# Mutating an antibody Fv against an EcoRII C-terminal domain protein

Our target is a restriction endonuclease type II EcoRII C-terminal domain-containing protein.

Target sequence: MRSIGMRDGADGDEQSIRNAAGSRRARPTGGVRRVKLDVHPGVRVGLALENHLAPLFGALGIRCSRAAVTERRSKPDFLFPGATQYRDPAFDPLRLTMLGVKSTCKDRWRQILPEADRIGTKHLLTLETGISEHQTGEMQSQSVQLVLPRVLHETYSVAQRGWLWDVRGFTNLVLSRQQP

Starting antibody Fv, numbered sequentially along each chain: VH: EVQLQESGPSLVKPSQTLSLTCSVTGDSISNKEWSWIRKFPGNKLEYMGYIFSPYVYYYHPSLKSRISITRDTSKNQYYLQLNSVTTEDTATYYCASKSLDVWGAGTTVTVSS VL: DIVLTQSPATLSVTPGDSVSLSCRASQSVGKFLHWYQQKSHESPRLLIKYASKSMSGIPSRFSGSGSGTDFTLSINSVETEDFGMYFCQQLWRFPYTFGGGTKLEIK

Computed backbone of the complex, before any changes:
């Protein structure tokens, strides 16, 4: 149900993310009348989000692997720069990044914790608004960094905003880690 | 080739704000993550945090209410502000790359009345 | 926070001796541990990254080993230029933390 949408003039990753989710702030989804998500909400929105992120990363020149198998048959939604580098013991682990994608999270953000043992700080992209300070405190204690479109940051407390990352910052960091 | 140099006051009074500058030469700061570290009397090192961009940074939890790390890409500088200092903030402050393979020379700051 | 305990606190040796410096982590950090040297009036210098990978320009007498919670920096045949402080640092989880250091001094 909740809205995700972007309408600012920037060609930013955040506008593409909101458009992919079908909602906007002022805003969105094929119009302000919300399109009902049919059946099993969350699962279908999550897959659509992943499918929009992959072309976005490609357009930005970011290399990645989707759903690559890591330790214990875990499958992070994205590995950066890719599964080849992840499996190479000589590749600098600080240049590896993983991104879990949960359009809504509730308790499901914990599903990313066993993914990618070579990566200490794990990233989670969500479109969920207003996650409680208790939950974000737990994310911080587990070294999970939350990433979400900039326009959604206003739904979080001032204290939380000092910790949140936006999508542009995340993609720029990942791209910088892929430079020689 | 990348070089870092700290600058700022050597003496700060309790309850004031400590402000330090790191000047970076040999590369643009907008391409990398940049850290502040401090070394207390008695040789204890503390990683204070880093900045990559205005929206991608990290602060040590014990400093979170008092610390700000910022940058100015036009000057190729990044900054440390630490509010409400006490004598326990007396330390040598270093700027460094995030991988900590390149460090500044350090600047000693004494907090005293 | 992940606590790193270095031992011994001070190690007095004669040049030519071989020594081992210990760093123990309060929880596993995998191989995400670096070793630094800091001589008097100098900035820290990264010697070993990721437990065992020597930085370019570091003498071969320095080596690192270990994983998980127990790590060792070995100096084979200590030279007079090696005296100073040695720190370990974990980079597994924020906050990144340092050990308390081992002072290597001349006997």
């Amino acid at each position: 149900m909740r809205s995700i949408g972007m309408r600012d003039g920037a060609d930013g990753d955040e506008q593409s993310i909101r458009n992919a989710a079908g909602s906007r702030r002022a805003r969105p989804t094929g119009g302000v009348r919300r399109v009902k998500l049919d059946v099993h909400p969350g699962v279908r929105v999550g897959l659509a989000l992943e499918n929009h992120l992959a072309p976005l990363f490609g357009a930005l020149g970011i290399r990645c692997s989707r759903a690559a198998v890591t330790e214990r048959r875990s499958k992070p939604d994205f590995l950066f720069p890719g599964a080849t580098q992840y499996r190479d013991p000589a590749f600098d682990p600080l240049r590896l990044t993983m991104l879990g994608v949960k359009s809504t999270c509730k308790d499901r953000w914990r599903q990313i914790l066993p993914e990618a043992d070579r990566i200490g700080t794990k990233h989670l992209l969500t479109l969920e608004t207003g996650i409680s300070e208790h939950q974000t405190g737990e994310m911080q204690s587990q070294s999970v960094q939350l990433v979400l479109p900039r326009v959604l940051h206003e739904t979080y407390s001032v204290a939380q905003r000092g910790w949140l990352w936006d999508v542009r910052g995340f993609t720029n960091l990942v791209l910088s880690r892929q430079q020689p | 080739e990348v070089q870092l140099q700290e600058s700022g006051p050597s003496l700060v009074k309790p309850s004031q704000t400590l402000s330090l500058t790191c000047s970076v030469t040999g590369d643009s700061i907008s391409n990398k993550e940049w850290s502040w570290i401090r070394k207390f009397p008695g040789n204890k090192l503390e990683y204070m945090g880093y900045i990559f961009s205005p929206y991608v940074y990290y602060y040590h939890p014990s400093l979170k209410s008092r610390i700000s790390i910022t940058r100015d890409t036009s000057k190729n500088q990044y900054y440390l502000q630490l509010n409400s200092v006490t004598t326990e903030d007396t330390a040598t402050y270093y700027c460094a790359s995030k991988s900590l393979d390149v460090w500044g020379a350090g600047t000693t700051v004494t907090v005293s009345s | 926070d992940i606590v790193l305990t270095q031992s011994p606190a001070t190690l007095s040796v004669t040049p030519g001796d071989s020594v081992s410096l210990s760093c123990r982590a309060s929880q596993s950090v995998g191989k995400f541990l670096h070793w630094y040297q800091q001589k008097s009036h100098e900035s820290p210098r990264l010697l070993i990254k990721y437990a065992s990978k020597s930085m370019s320009g570091i003498p071969s007498r320095f080596s690192g080993s270990g994983s998980g919670t127990d790590f060792t920096l070995s100096i084979n045949s200590v030279e007079t230029e090696d005296f100073g402080m040695y720190f370990c640092q974990q980079l597994w989880r924020f906050p990144y933390t340092f050990g308390g250091g081992t002072k290597l001094e001349i006997k």

Every structure and every effect on binding described here comes from a computer prediction, and none has been measured in a laboratory.

## Heavy K98R, light Y50T and L91D

We begin with heavy K98R, light Y50T and light L91D, and predicted affinity falls. In the parent, meaning the best design so far, light Tyr50 hydrogen-bonds to target Asp92 and rests against Pro93. Threonine is probably too short to do the same, while arginine keeps a positive charge at heavy 98, near target Arg177. The new complex is too uncertain to check either idea, and we keep the parent.

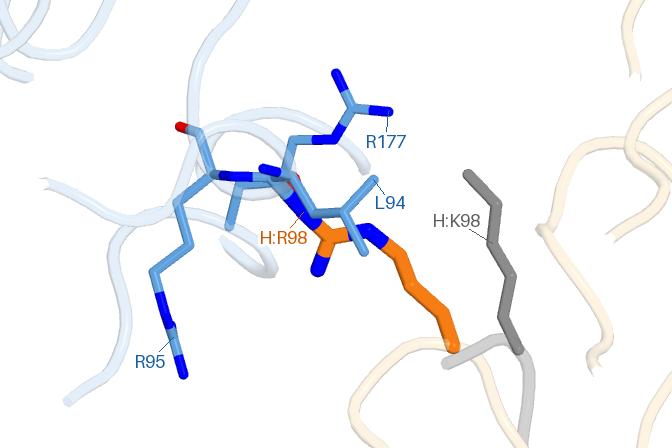
Heavy K98R with target Leu94, Arg95 and Arg177; the old side chain is gray, the new one orange and the target blue. The close-ups each come from a single predicted structure, whose polar contacts are dashed; the text follows the consensus of the predictions, so the two can differ.

## Heavy N31E and Y57Q, light Y96R

Heavy N31E and Y57Q with light Y96R are expected to hurt. Heavy Asn31 and light Tyr96 only graze the target, whereas heavy Tyr57 lies against target Gly162 and hydrogen-bonds to its backbone. Losing that ring could matter, as could the new charges, but no reliable structure emerges to tell us.

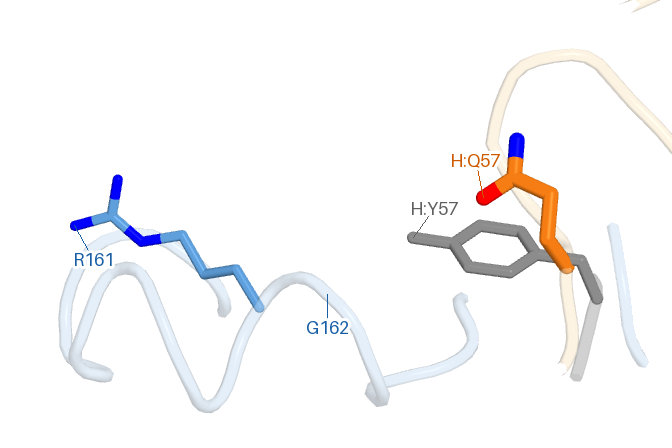
Heavy Y57Q, overlaid on the parent's pose, with target Arg161 and Gly162.

## Heavy F52V, light K53R and Y96F

The design with heavy F52V, light K53R and light Y96F is predicted to bind worse. Heavy Phe52 covers Asn172, Leu173 and Ser176 on a target helix, a surface valine could hardly span. Both light mutations are conservative, so suspicion falls on the missing ring, although the new contacts are unknown.

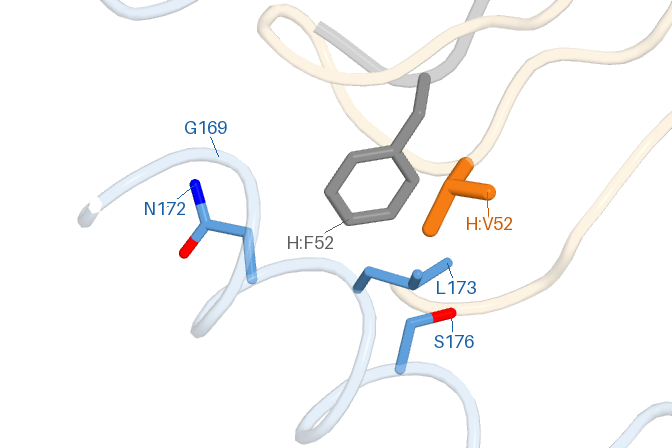
Heavy F52V with target Gly169, Asn172, Leu173 and Ser176.

## Heavy E33L and Y55V, light F94Y

With heavy E33L, heavy Y55V and light F94Y, predicted affinity falls. Heavy Glu33 lies against target Leu173 and forms a salt bridge with Arg177, which leucine cannot do. Valine also removes the heavy Tyr55 ring that meets target Arg150 and Asp166. Either loss could contribute, and the design cannot be placed with confidence.

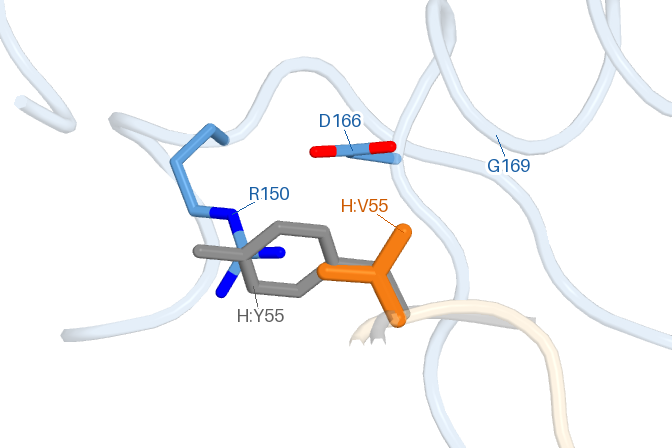
Heavy Y55V with target Arg150, Asp166 and Gly169.

## Heavy N31S, Y55D and Y57F

Together, heavy N31S, Y55D and Y57F are expected to hurt. Lacking a dependable complex, we reason from the parent. Aspartate at heavy 55 would sit near target Asp166, where like charges may repel. Phenylalanine at heavy 57 has no polar group to offer the backbone of target Gly162.

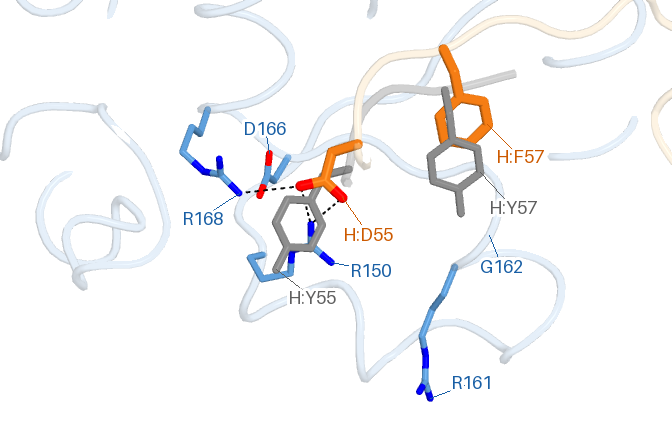
Heavy Y55D and Y57F with target Arg150, Arg161, Gly162, Asp166 and Arg168.

## Heavy E33L, light K53F and R93N

Combine heavy E33L with light K53F and R93N, and the design is predicted to bind worse. Again we remove the charged partner of target Arg177. We also replace light Lys53 and Arg93, which hydrogen-bond to the target backbone at Pro89 and Gly120, respectively. Polar contacts are at risk on both chains, and what replaces them is unresolved.

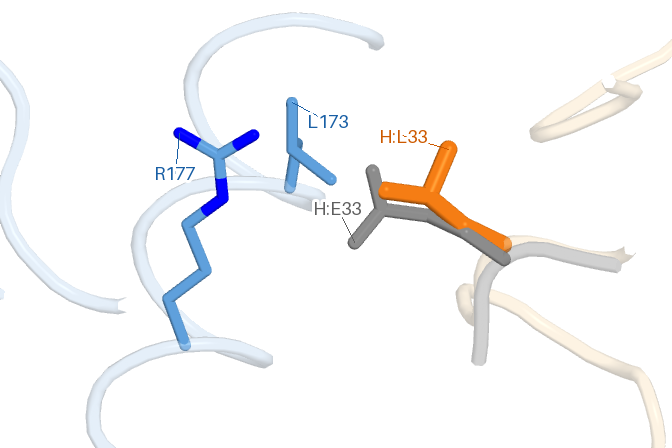
Heavy E33L, overlaid on the parent's pose, with target Leu173 and Arg177.

## Heavy K32R, Y55S and Y57H

Now take heavy K32R, Y55S and Y57H: predicted affinity rises sharply. Where heavy Tyr55 simply leans on target Asp166, serine hydrogen-bonds to it. Heavy His57 keeps the bond to the backbone of target Gly162, and its own backbone adds one to Trp165. Heavy Arg32 only brushes target Ser176.

Elsewhere, the backbone of heavy Asn31 gains a hydrogen bond to that serine, and heavy Lys64 loses its bond to target Gln140. Smaller polar side chains may let CDR-H2 settle more snugly, though we cannot credit any single mutation. This design becomes the parent.

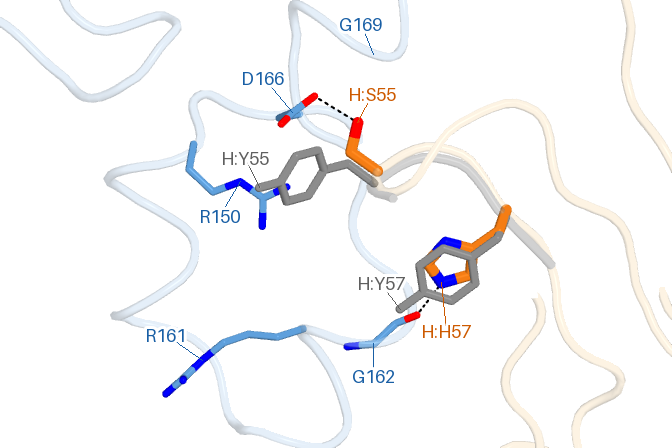
Heavy Y55S and Y57H with target Arg150, Arg161, Gly162, Asp166 and Gly169.

## Heavy K98Y

Heavy K98Y, on its own, is expected to help. The lysine in CDR-H3 holds a positive charge close to target Arg177, whereas tyrosine is neutral and settles against target Leu94. The likely benefit is relief from repulsion while a substantial side chain stays in place. We carry this mutation forward.

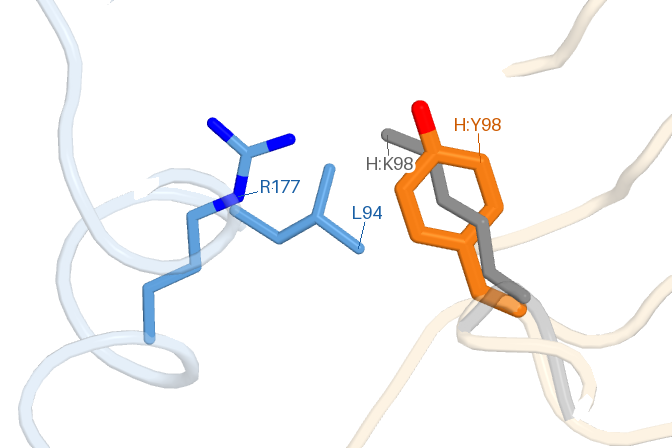
Heavy K98Y with target Leu94 and Arg177.

## Heavy Y50V and H57W, light K53F

With heavy Y50V, heavy H57W and light K53F, predicted affinity falls steeply. Tryptophan may be too bulky for the spot where heavy His57 bonds to target Gly162 and Trp165. Phenylalanine cannot reproduce the bond from light Lys53 to target Pro89, and heavy Tyr50, though it only skims target Trp165, may support its loop. No trustworthy structure separates these possibilities.

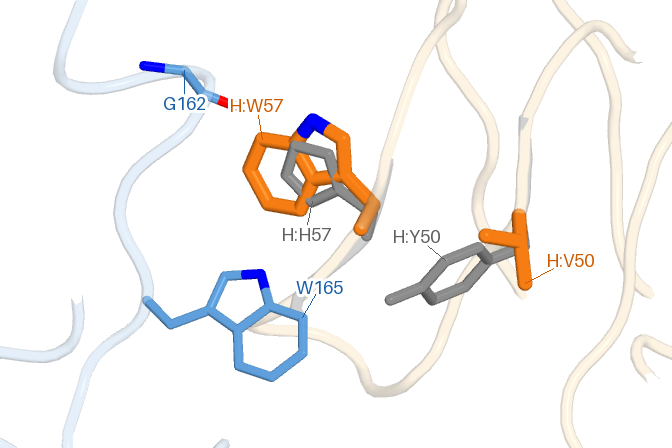
Heavy H57W and Y50V, overlaid on the parent's pose, with target Gly162 and Trp165.

## Heavy E33W and S55V, light L91V

Heavy E33W and S55V with light L91V are expected to hurt badly. The binding arrangement is uncertain, but tryptophan cannot form the salt bridge to target Arg177, and valine lacks the hydroxyl that suits target Asp166. Light Leu91 has no consistent contact in the parent, so the heavy mutations are the likelier causes.

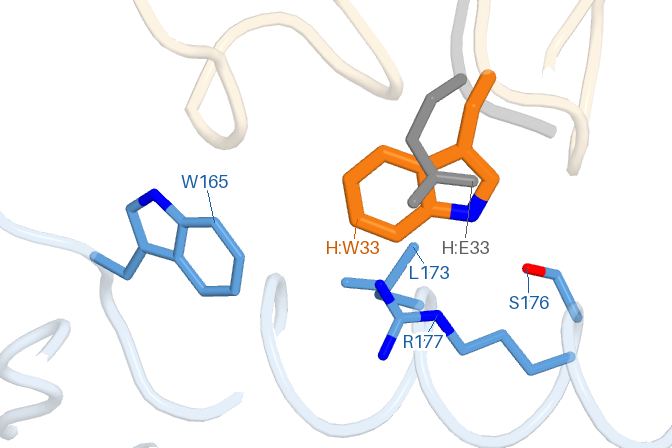
Heavy E33W, overlaid on the parent's pose, with target Trp165, Leu173, Ser176 and Arg177.

## Heavy Y50E and V56I, light Y50S

The design carrying heavy Y50E, heavy V56I and light Y50S is predicted to bind much worse. Heavy Val56 fits against target Trp165 and Gly169, where isoleucine might be crowded, and glutamate brings a charge near the same tryptophan. Serine at light 50 probably falls short of target Asp92. These remain inferences, since the new contacts cannot be read reliably.

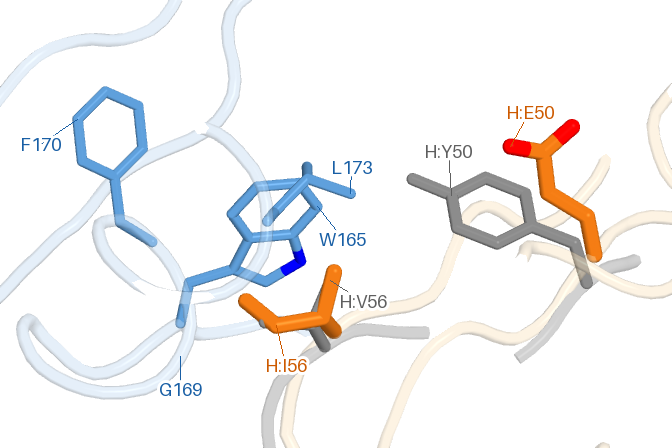
Heavy V56I and Y50E with target Trp165, Gly169, Phe170 and Leu173.

## Light R93K

Light R93K leaves predicted affinity about the same. The arginine in CDR-L3 hydrogen-bonds to the backbone of target Gly120 and touches Gln142, but sits near the positive Lys122. Lysine instead bonds to the backbone of target Gln142 and touches Ser143. It looks like an even trade, and the parent keeps arginine.

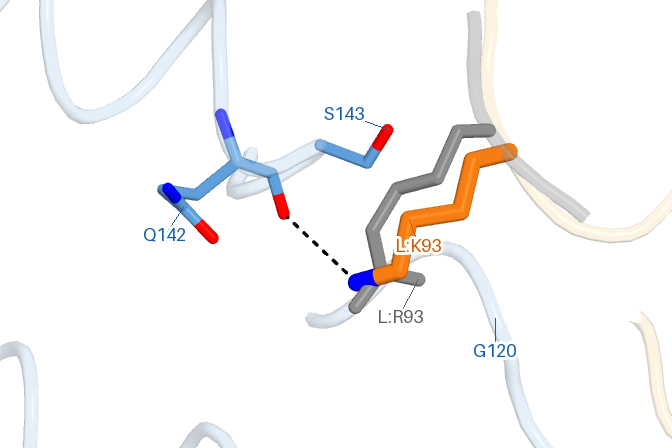
Light R93K with target Gly120, Gln142 and Ser143.

## Heavy Y98L, light F32I and W92Y

Heavy Y98L with light F32I and W92Y is predicted to bind about as well as the parent. Heavy 98 loses its contact with target Leu94, but light Ile32 and Tyr50 now reach that residue, with light 32 giving up target Arg118. Light Tyr92 covers less of the target than tryptophan does, yet adds a hydrogen bond to the backbone of target Asp117. Gains and losses may cancel, and the parent stays.

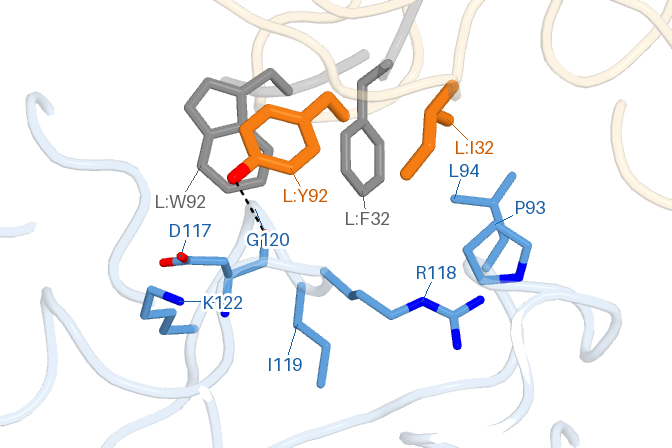
Light W92Y and F32I with target Pro93, Leu94, Asp117 to Gly120, and Lys122.

## Heavy E33M, light F32I and Y50F

Put heavy E33M together with light F32I and Y50F, and predicted affinity falls a long way. We have just seen light Ile32 tolerated in different company, which points toward the other mutations. Methionine removes the charge facing target Arg177, and phenylalanine removes the hydroxyl facing target Asp92. The modelled complex is too doubtful to say more.

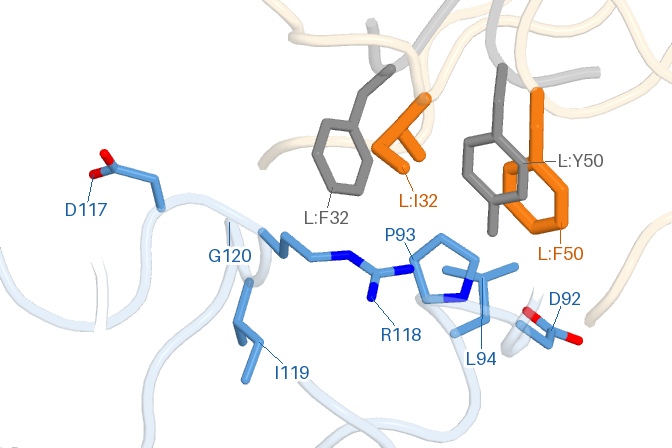
Light F32I and Y50F with target Asp92 to Leu94 and Asp117 to Gly120.

## Heavy Y98G

Heavy Y98G alone is expected to hurt severely. Glycine gives up the ring that meets target Leu94, and no clear binding arrangement remains. Yet the leucine design also loses that contact and holds level, albeit with light-chain changes. Perhaps glycine leaves a cavity or makes CDR-H3 too flexible. Simply being uncharged is evidently not enough here.

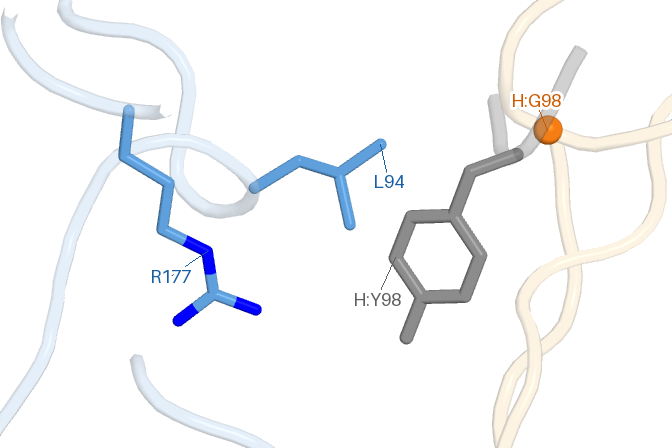
Heavy Y98G with target Leu94 and Arg177.

## Light F32L, W92Y and F94H

With light F32L, W92Y and F94H, predicted affinity rises. Light Leu32 keeps the contact with target Pro93 and releases Arg118. Light Tyr92 again trades some packing for a bond to the backbone of target Asp117, and light Arg93 now joins it against target Gly120. Light His94, like the phenylalanine before it, touches target Thr121 and bonds through its backbone to Ser143.

Meanwhile, heavy Tyr98 loses contact with target Leu94, and heavy Arg32 approaches the like-charged target Arg95. The contacts therefore explain the gain only partly, especially as light W92Y also appears in a design with no net change. We adopt all three mutations.

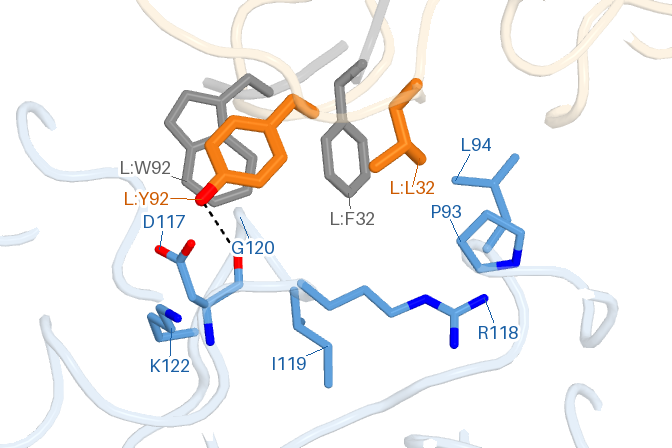
Light W92Y and F32L with target Pro93, Leu94, Asp117 to Gly120, and Lys122.

## Heavy F52Y, light Y50F and Y92T

The design with heavy F52Y, light Y50F and light Y92T is predicted to bind far worse. An added hydroxyl at heavy 52 may crowd the target helix around Leu173. Light 50 loses its hydroxyl for target Asp92, and threonine at light 92 probably cannot reach target Asp117. Without a credible structure we cannot divide the blame, and the parent stands.

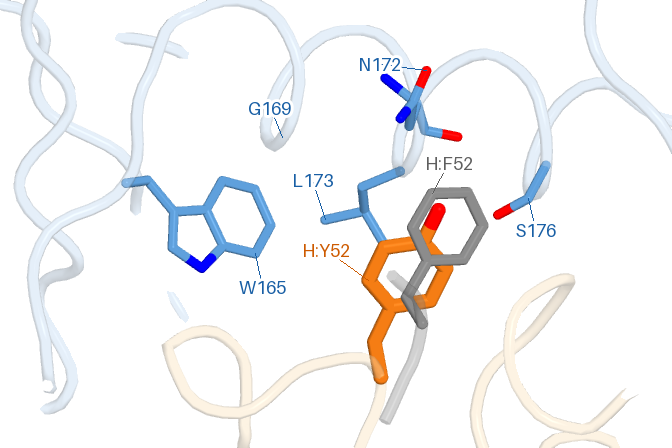
Heavy F52Y with target Trp165, Gly169, Asn172, Leu173 and Ser176.

## Heavy K32R, Y55S, Y57H and K98Y with light F32L, W92Y and F94H

These mutations together give the best design overall, which is predicted to bind far better than the starting antibody and has a confidently modelled interface.

Final sequence: VH: EVQLQESGPSLVKPSQTLSLTCSVTGDSISNREWSWIRKFPGNKLEYMGYIFSPSVHYYHPSLKSRISITRDTSKNQYYLQLNSVTTEDTATYYCASYSLDVWGAGTTVTVSS VL: DIVLTQSPATLSVTPGDSVSLSCRASQSVGKLLHWYQQKSHESPRLLIKYASKSMSGIPSRFSGSGSGTDFTLSINSVETEDFGMYFCQQLYRHPYTFGGGTKLEIK

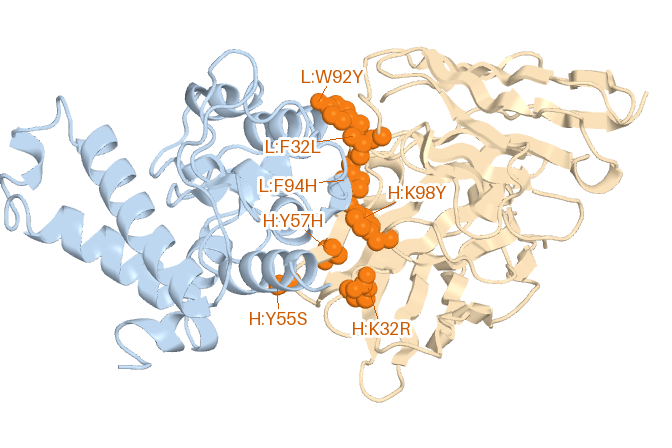
The final complex, with the target pale blue, the binder pale orange and side chains that differ from the start as orange spheres.

So what does this target want? On the heavy chain, the predictions favor an acidic Glu33 opposite target Arg177 and an aromatic Phe52 across the helix at Asn172, Leu173 and Ser176. Further along CDR-H2, they favor modest size: Ser55 to hydrogen-bond with target Asp166, Val56 to fit against target Trp165 and Gly169, and His57 to bond with target Gly162 and Trp165. Heavy 98 does best with a sizeable, uncharged side chain.

On the light chain, they favor Tyr50, with its hydroxyl for target Asp92, and a hydrophobic residue at 32 against target Pro93. In CDR-L3, Tyr92 reaches the target backbone at Asp117, either arginine or lysine serves at light 93, and light His94 sits comfortably against target Thr121.

The clearest thing to avoid is glycine at heavy 98. Predicted affinity also falls in every design that replaces heavy Glu33, heavy Phe52 or light Tyr50, or puts valine or aspartate at heavy 55. Those mutations always come with others, so treat each as a warning whose individual cost is unknown.